# Antibody side chains at the surface of a BRICHOS domain

The target is the BRICHOS domain of human leukocyte cell-derived chemotaxin 1: GSGAEEAIAVNDFQNGITGIRFAGGEKCYIKAQVKARIPEVGAVTKQSISSKLEGKIMPVKYEENSLIWVAVDQPVKDNSFLSSKVLELCGDLPIFWL

The starting antibody Fv, with its heavy (HC) and light (LC) chains each numbered sequentially: VH: QVQLQESGPGLVKPSETLSLTCTVSGFDIDDYIWHWVRQAPGKGLEWLGVIFGDGTYYYNTPFTSRLTISVDTSKNQFSLKLSSVTAADTAVYYCARDEITYIDHWGQGTLVTVSS VL: EIVLTQSPDFQSVTPKEKVTITCRASQSVRTNLHWYQQKPDQSPKLLIKHASKKISGIPSRFSGSGSGTDFTLTINSLEAEDAATYYCQQEYTQRGTFGQGTKLEIK

This is the structural model for those sequences.
């Protein structure tokens, strides 16, 4: 592979988690959101952008090898903290913290 | 309650563009993934393509040069255009909602006939 | 590209008998394999998602199984209303594909 690979991302702002699943992939990745990472465009604009992105299904492109190198080696054992949308995204795939 | 309704002309002349709209009610179009699927008379289901709320799309390979799928989030609609149609494009066209990993709702379908 | 091949294409069956329909994927789709029923002149209807998870309201006589490349839809005691065409479908690759369909008729 020589470029970014197709994936779907889903944000759960209530729990502060983003899920990422690659097309035809064997792993589902989750990462903690950094509150200061919401785009720095005025306070009202930040809230509006965050609300519009809540639960949205976003096609994205990432290099999965880059994620593999930073991911925790062991899959999550208890996924009960994940939202229904993140769980649906991950399906039967093992889930790894980034 | 999710409802999907296909609309558009039922008769299209050869070499022209087939154009359909799917109107979605009950939900924000941005929260789901949207498909177009067709079925020629007496034949099986043929996947045409998918579009996300942000306008990103994937098309079935044979259709990449003729197919355009688009979304209008302000109207809660997504659309299909298929250019340069022939009699082989006569089919019932379905729009469908995808929960993330599976289609959970189908429109009623609309027959489009390609004929002189 | 993933190809889904169903078997059989067509089956004429006696009511109350068990019917088995198979779907084989050209490469693994893990459990991302869904079954739809389409009765004449109707839209497809989801029966089973993720290989084996039955949708609410679907009769108990329907069940699904499999993972990877080989999947089975079973109707344990066929009813007359089950005469329909059945399709498998996958989206593991974020591009949907359907099997060619299996048509069931009542003898």
């Amino acid at each position: 592979g020589s470029g970014a690979e197709e994936a779907i991302a889903v944000n759960d702002f209530q729990n502060g988690i983003t899920g990422i699943r690659f097309a035809g992939g064997e792993k589902c990745y989750i990462k903690a959101q950094v509150k200061a990472r919401i785009p720095e465009v005025g306070a009202v604009t930040k809230q509006s952008i965050s609300s519009k992105l809540e639960g949205k299904i976003m096609p994205v492109k990432y290099e999965e090898n880059s994620l593999i190198w930073v991911a925790v080696d062991q899959p999550v054992k208890d996924n009960s903290f994940l939202s229904s949308k993140v769980l649906e995204l991950c399906g039967d795939l093992p889930i790894f913290w980034l | 309650q999710v409802q999907l309704q296909e609309s558009g002309p039922g008769l299209v002349k050869p070499s022209e563009t087939l154009s359909l709209t799917c109107t979605v009610s009950g939900f924000d179009i941005d929260d789901y993934i949207w498909h177009w699927v067709r079925q020629a008379p007496g034949k099986g289901l043929e996947w045409l393509g998918v579009i996300f709320g942000d306008g990103t799309y994937y098309y079935n390979t044979p259709f990449t040069s003729r197919l355009t799928i688009s979304v209008d989030t302000s109207k809660n609609q997504f659309s299909l255009k298929l250019s340069s149609v022939t009699a082989a494009d006569t089919a019932v066209y379905y729009c469908a909602r995808d929960e993330i990993t599976y289609i959970d709702h189908w429109g009623q379908g609309t027959l489009v006939t390609v004929s002189s | 590209e993933i190809v889904l091949t169903q078997s059989p294409d067509f089956q004429s069956v006696t009511p109350k008998e068990k019917v088995t329909i198979t779907c084989r994927a050209s490469q693994s789709v893990r459990t991302n394999l869904h079954w739809y029923q389409q009765k004449p002149d109707q839209s497809p209807k989801l029966l089973i998602k993720h290989a084996s998870k039955k949708i609410s309201g679907i009769p108990s006589r329907f069940s699904g199984s499999g993972s990877g490349t080989d999947f089975t839809l079973t109707i344990n005691s066929l009813e007359a209303e089950d005469a329909a065409t059945y399709y498998c479908q996958q989206e593991y690759t974020q591009r949907g594909t359907f099997g060619q369909g299996t048509k069931l008729e009542i003898k």

All structures and outcomes here are computed predictions, and none has been confirmed by experiment.

## CDR-L1, CDR-H1 and their charged partners

The first trial, LC Arg30Ile, ranks level with the starting design, which remains the reference, the best design so far. The CDR-L1 arginine forms salt bridges with target Glu26 and Asp92, whereas isoleucine only grazes target Gly25 and Leu93. New bridges from LC Lys49 to target Glu88 and from LC Lys53 to target Asp92 may compensate.

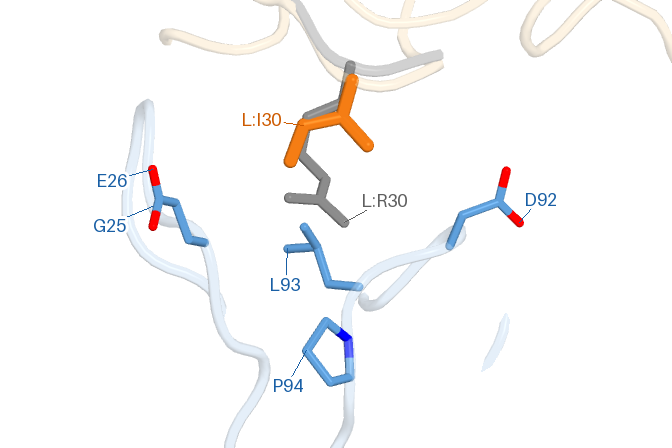
LC Arg30Ile, with the old side chain in gray, the new one in orange, and target residues including Glu26, Asp92 and Leu93 in blue. The close-ups each come from a single predicted structure, whose polar contacts are dashed; the description keeps to bonds found in a majority of the models.

HC Asp31Glu, in CDR-H1, leaves the ranking about where it was. The longer acid keeps the backbone hydrogen bond to target Lys85 but loses the salt bridge with target Lys56. HC Asp30 takes up that bridge, suggesting that neighboring acids can cover for each other.

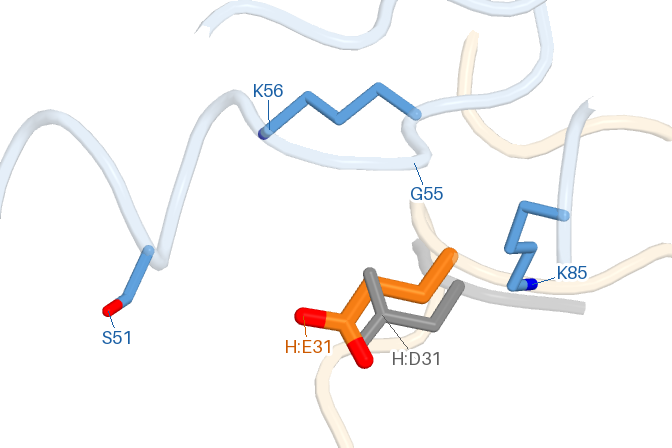
HC Asp31Glu beside target Lys56 and Lys85.

Together, HC Asp30Glu, LC Thr31Asn and LC Glu91Trp rank worse. HC Glu30 retains little of the packing against target Lys56, and LC Asn31 loses threonine's hydrogen bond to target Asp92. In CDR-L3, LC Trp91 gains a backbone hydrogen bond to target Arg21. The losses may outweigh the gains, but no single mutation can be blamed.

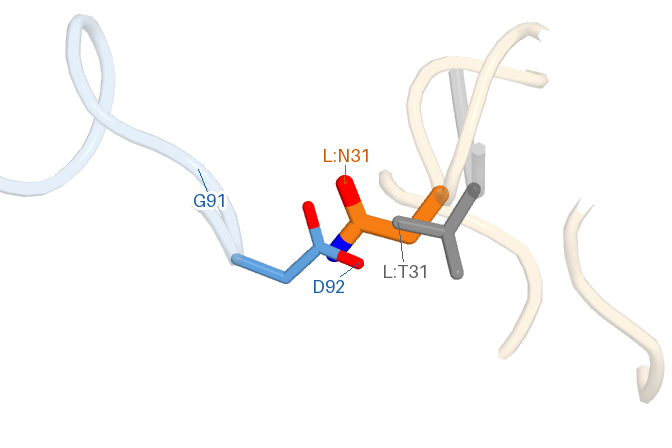
LC Thr31Asn near target Gly91 and Asp92.

## CDR-H3 and the light-chain loops around target Arg21

With HC Thr101Phe, the design ranks about the same as the reference. This CDR-H3 position exchanges a hydrogen bond to target Glu88 for packing against target Ile8, Arg21 and Leu89. CDR-H1 meanwhile loses its salt bridges to target Lys56, so lost polar contacts may offset the added nonpolar surface.

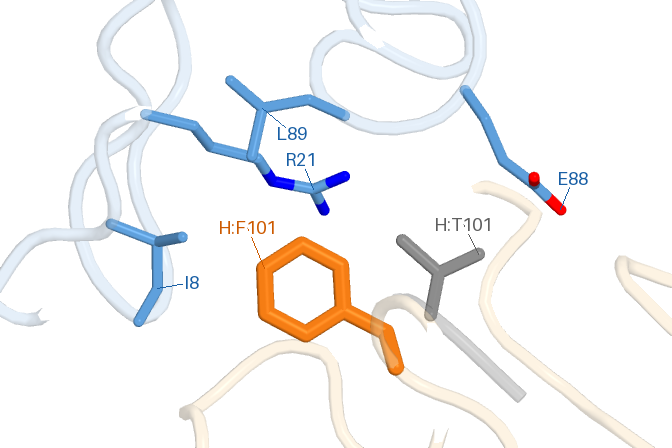
HC Thr101Phe among target Ile8, Arg21, Glu88 and Leu89.

LC Gln94Tyr ranks better and becomes the reference. Glutamine at this CDR-L3 position rests against target Ile8 and Ala23. Tyrosine extends the packing to target Ala7 and Arg21, and hydrogen-bonds to that arginine's backbone and side chain. A ring with a polar tip plausibly suits this mixed surface.

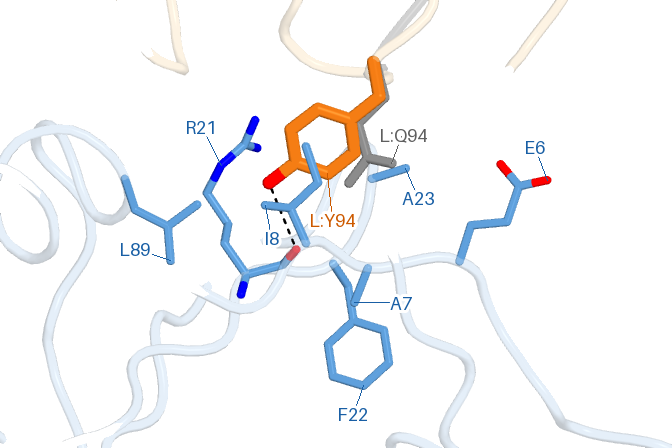
LC Gln94Tyr with target Ala7, Ile8, Arg21 and Ala23.

The next trial combines HC Ile100Leu and LC Asn32Phe with the reversion LC Tyr94Gln, and it ranks better. HC Leu100 keeps isoleucine's contacts with target Ile57, Lys85 and Leu89 while also reaching Val10 and Glu88. Where LC Asn32 hardly meets target Arg21, phenylalanine lies against both Arg21 and Gly91. LC Gln94 returns to its smaller footprint.

Fuller hydrophobic packing probably explains the gain, although the mutations' separate shares are unknown. All three pass into the new reference.

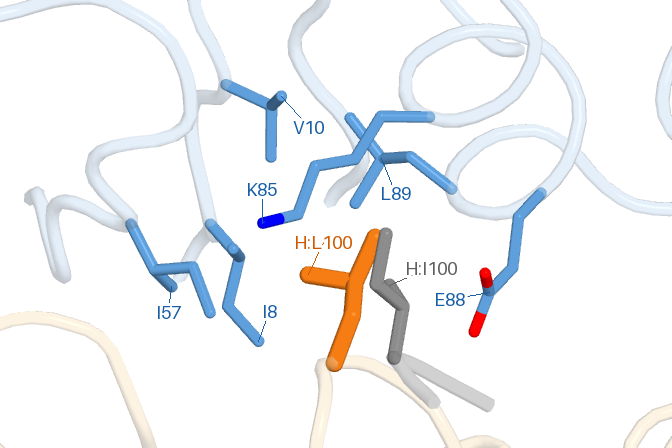
HC Ile100Leu among target Val10, Ile57, Lys85, Glu88 and Leu89.

## CDR-L3 along target Arg21 to Gly25

HC Ile33Leu, LC Tyr92Phe and LC Gln94Phe jointly rank on a par with the reference. In CDR-H1, HC Leu33 contacts target Ile57 as isoleucine does. LC Phe92 lacks the hydroxyl that bonds to the backbone of target Gly24 and Gly25, but retains its own backbone hydrogen bonds. LC Phe94 spreads over target Glu6 to Ile8 and Arg21 to Ala23.

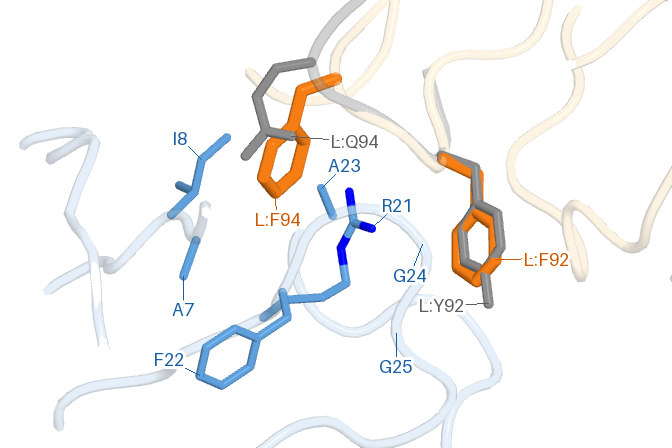
LC Tyr92Phe and LC Gln94Phe beside target Ile8, Arg21, Ala23 and Gly24.

When HC Ile33Leu and LC Tyr92Phe are instead joined by LC Thr31Lys, the design ranks slightly worse. HC Leu33 still meets target Ile57, and LC Phe92 again gives up the hydroxyl's bonds. LC Lys31 lies against target Asp92, as threonine does, with no salt bridge despite their opposite charges. The lysine is a possible cause, but the contacts do not clearly explain the decline.

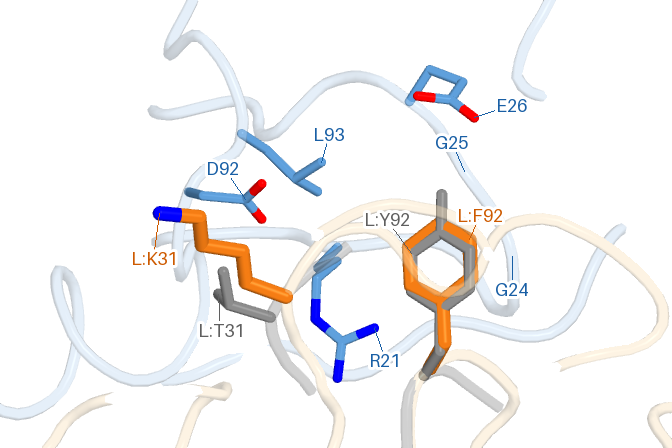
LC Tyr92Phe and LC Thr31Lys with target Gly24, Gly25 and Asp92.

On its own, LC Tyr92Phe makes no appreciable difference to the ranking. The ring still covers target Gly24 and Gly25, and the backbone still bonds to target Arg21 and Gly24. The hydroxyl's hydrogen bonds therefore appear dispensable.

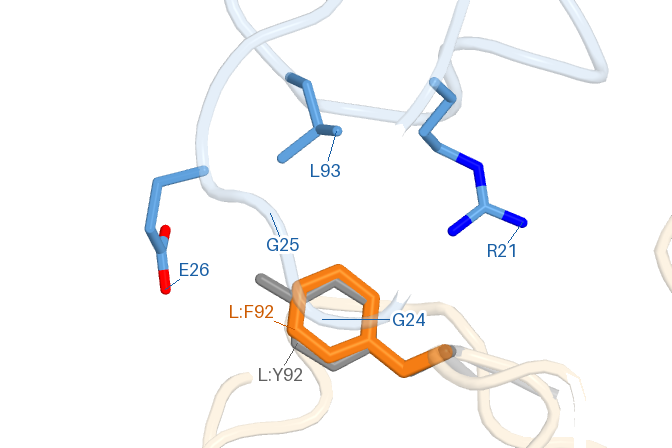
LC Tyr92Phe beside target Arg21, Gly24 and Gly25.

LC Gln94Phe alone ranks about even with the reference. Beyond glutamine's contacts with target Ile8 and Ala23, the ring reaches Glu6, Ala7, Arg21 and Phe22. Broader packing seems insufficient here. Tyrosine's earlier advantage may have come from its hydrogen bonds, though it was tested in a different background.

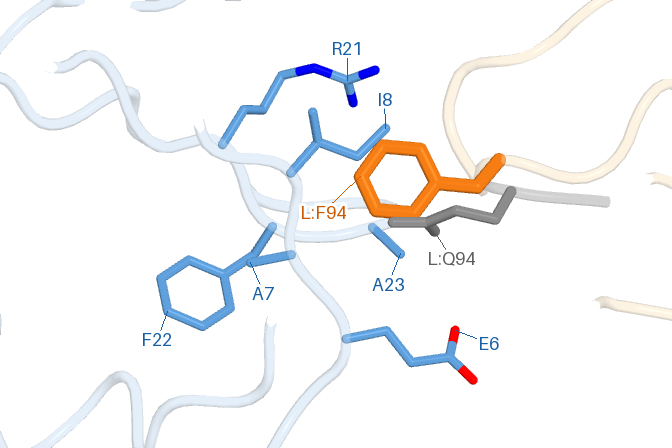
LC Gln94Phe with target Glu6 to Ile8 and Arg21 to Ala23.

## The target helix and adjoining loop

The combination of HC Thr101Tyr, LC Arg30Tyr and LC Phe32Tyr ranks far worse. HC Tyr101 abandons the hydrogen bonds to target Glu88, packing against target Ile8, Arg21 and Leu89 instead. LC Tyr30 stays against target Asp92 but loses arginine's salt bridge and hydrogen bond. LC Tyr32 bonds to the backbone of target Leu89 and Cys90 and, like HC Tyr101, to target Arg21.

Replacing HC Thr101 or LC Arg30 singly was tolerated earlier, so their lost bonds are an incomplete explanation. Crowding of large rings around target Arg21 may contribute.

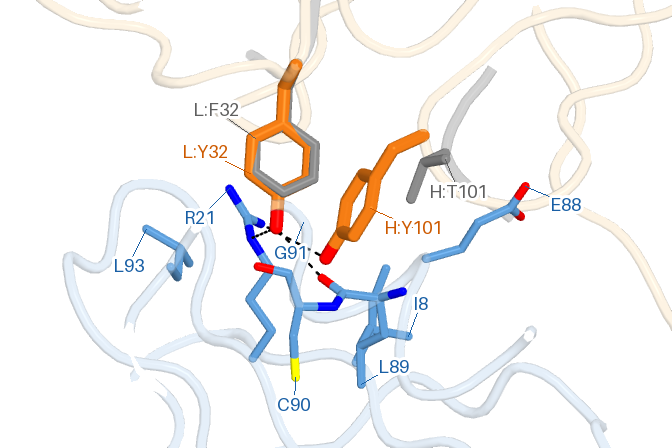
LC Phe32Tyr and HC Thr101Tyr around target Arg21, Glu88, Leu89 and Cys90.

## The target strand from Glu6 to Ile8

HC Tyr58Arg, in CDR-H2, ranks slightly better and is carried forward as the reference. Arginine preserves the packing against target Glu6 and adds a hydrogen bond to the backbone of target Ala7. LC Gln94 also gains contact with that alanine and a hydrogen bond to the backbone of target Arg21. The small benefit may reflect a long, flexible donor reaching the strand's backbone.

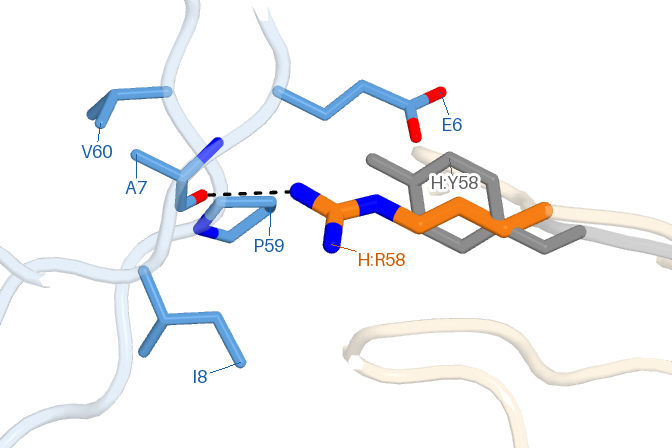
HC Tyr58Arg near target Glu6, Ala7 and Pro59.

The ranking holds roughly steady with LC Gln94Ile. Isoleucine keeps the packing against target Ala7, Ile8 and Ala23 but loses glutamine's contacts with Arg21. HC Arg58 loses its bond to target Ala7, and LC Arg95 its salt bridge with target Glu6. New bridges from CDR-H1 to target Lys52 may balance these losses.

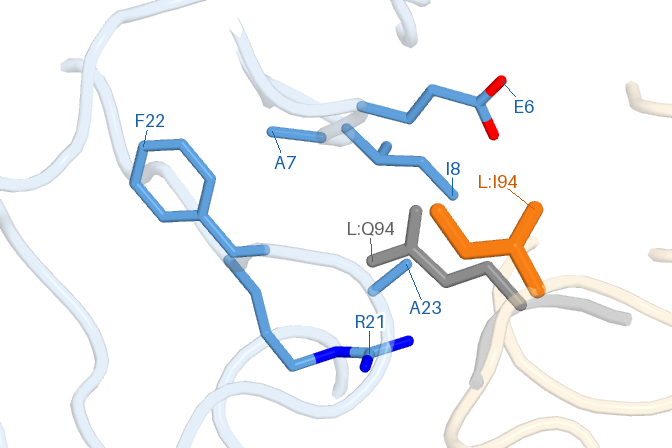
LC Gln94Ile beside target Ala7, Ile8, Arg21 and Ala23.

## CDR-H3 near target Glu88, and the light-chain contacts

With HC Glu99Trp, HC Leu100Lys and HC Thr101His, the design ranks far worse. In the reference, HC Glu99 sits near the like-charged target Glu88, HC Leu100 lies against a largely hydrophobic patch, and HC Thr101 bonds to target Glu88. The variant cannot be placed reliably on the target, so its contacts are unknown. Burying lysine's charge beside target Lys85 could be costly, but this trial does not isolate that effect.

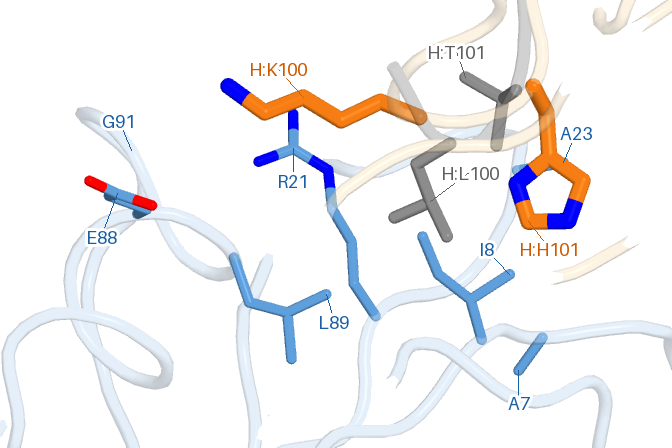
HC Leu100Lys and HC Thr101His near target Ile8, Arg21, Glu88 and Leu89, with the old binder overlaid on the new pose.

A trial of HC Glu99Val, LC Arg30Met and LC Tyr92Trp ranks alongside the reference, which stays in place. HC Val99 removes the negative charge near target Glu88 but makes little contact. LC Met30 gives up the polar bonds to target Asp92 and rests against target Glu26 and Leu93. LC Trp92 preserves the packing over target Gly24 and Gly25 and its own backbone hydrogen bonds. These changes may each be minor, or they may cancel.

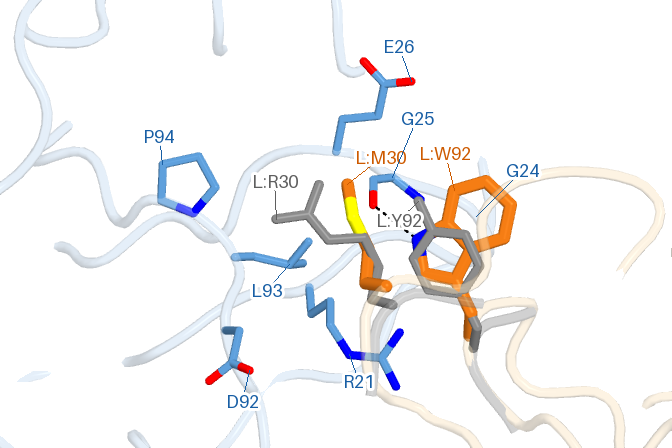
LC Tyr92Trp and LC Arg30Met with target Gly24, Gly25, Glu26 and Leu93.

## The whole interface

The best design carries HC Tyr58Arg, HC Ile100Leu and LC Asn32Phe. It ranks far better than the start, and its interface is predicted with confidence.

Its sequence: VH: QVQLQESGPGLVKPSETLSLTCTVSGFDIDDYIWHWVRQAPGKGLEWLGVIFGDGTYRYNTPFTSRLTISVDTSKNQFSLKLSSVTAADTAVYYCARDELTYIDHWGQGTLVTVSS VL: EIVLTQSPDFQSVTPKEKVTITCRASQSVRTFLHWYQQKPDQSPKLLIKHASKKISGIPSRFSGSGSGTDFTLTINSLEAEDAATYYCQQEYTQRGTFGQGTKLEIK

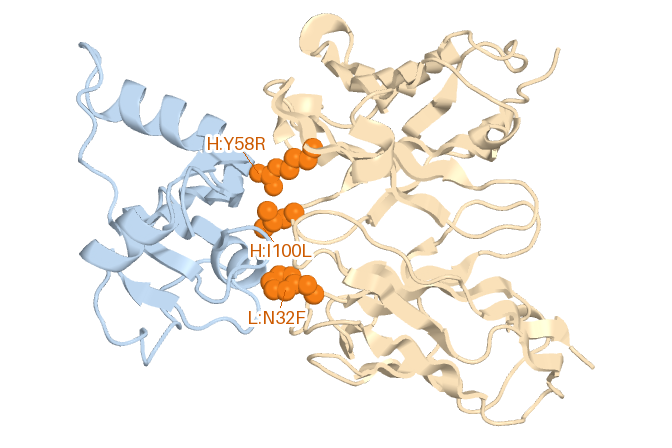
The final complex, with the target in pale blue, the binder in pale orange, and side chains that differ from the start as orange spheres.

The predictions favor leucine at HC 100, against target Val10, Ile57 and Leu89, together with phenylalanine at LC 32, against target Arg21 and Gly91. HC Phe52, never varied, adds packing over target Ile8, Ile57 and Pro59. Polar contacts accompany this packing: HC Thr101 bonds to target Glu88, and arginine is slightly preferred at HC 58, where it reaches the backbone of target Ala7.

LC 92 accepts each aromatic ring tried over target Gly24 and Gly25. LC 30 tolerates isoleucine or methionine despite the loss of salt bridging. LC 94 accepts glutamine, isoleucine or phenylalanine, while tyrosine ranks better in the starting background and is untested in the final one.

The predictions disfavor placing tyrosines together at HC 101, LC 30 and LC 32, or flanking a lysine at HC 100 with bulky rings. More tentatively, they favor keeping LC Thr31 beside target Asp92, since both combinations that replace it lose some ground.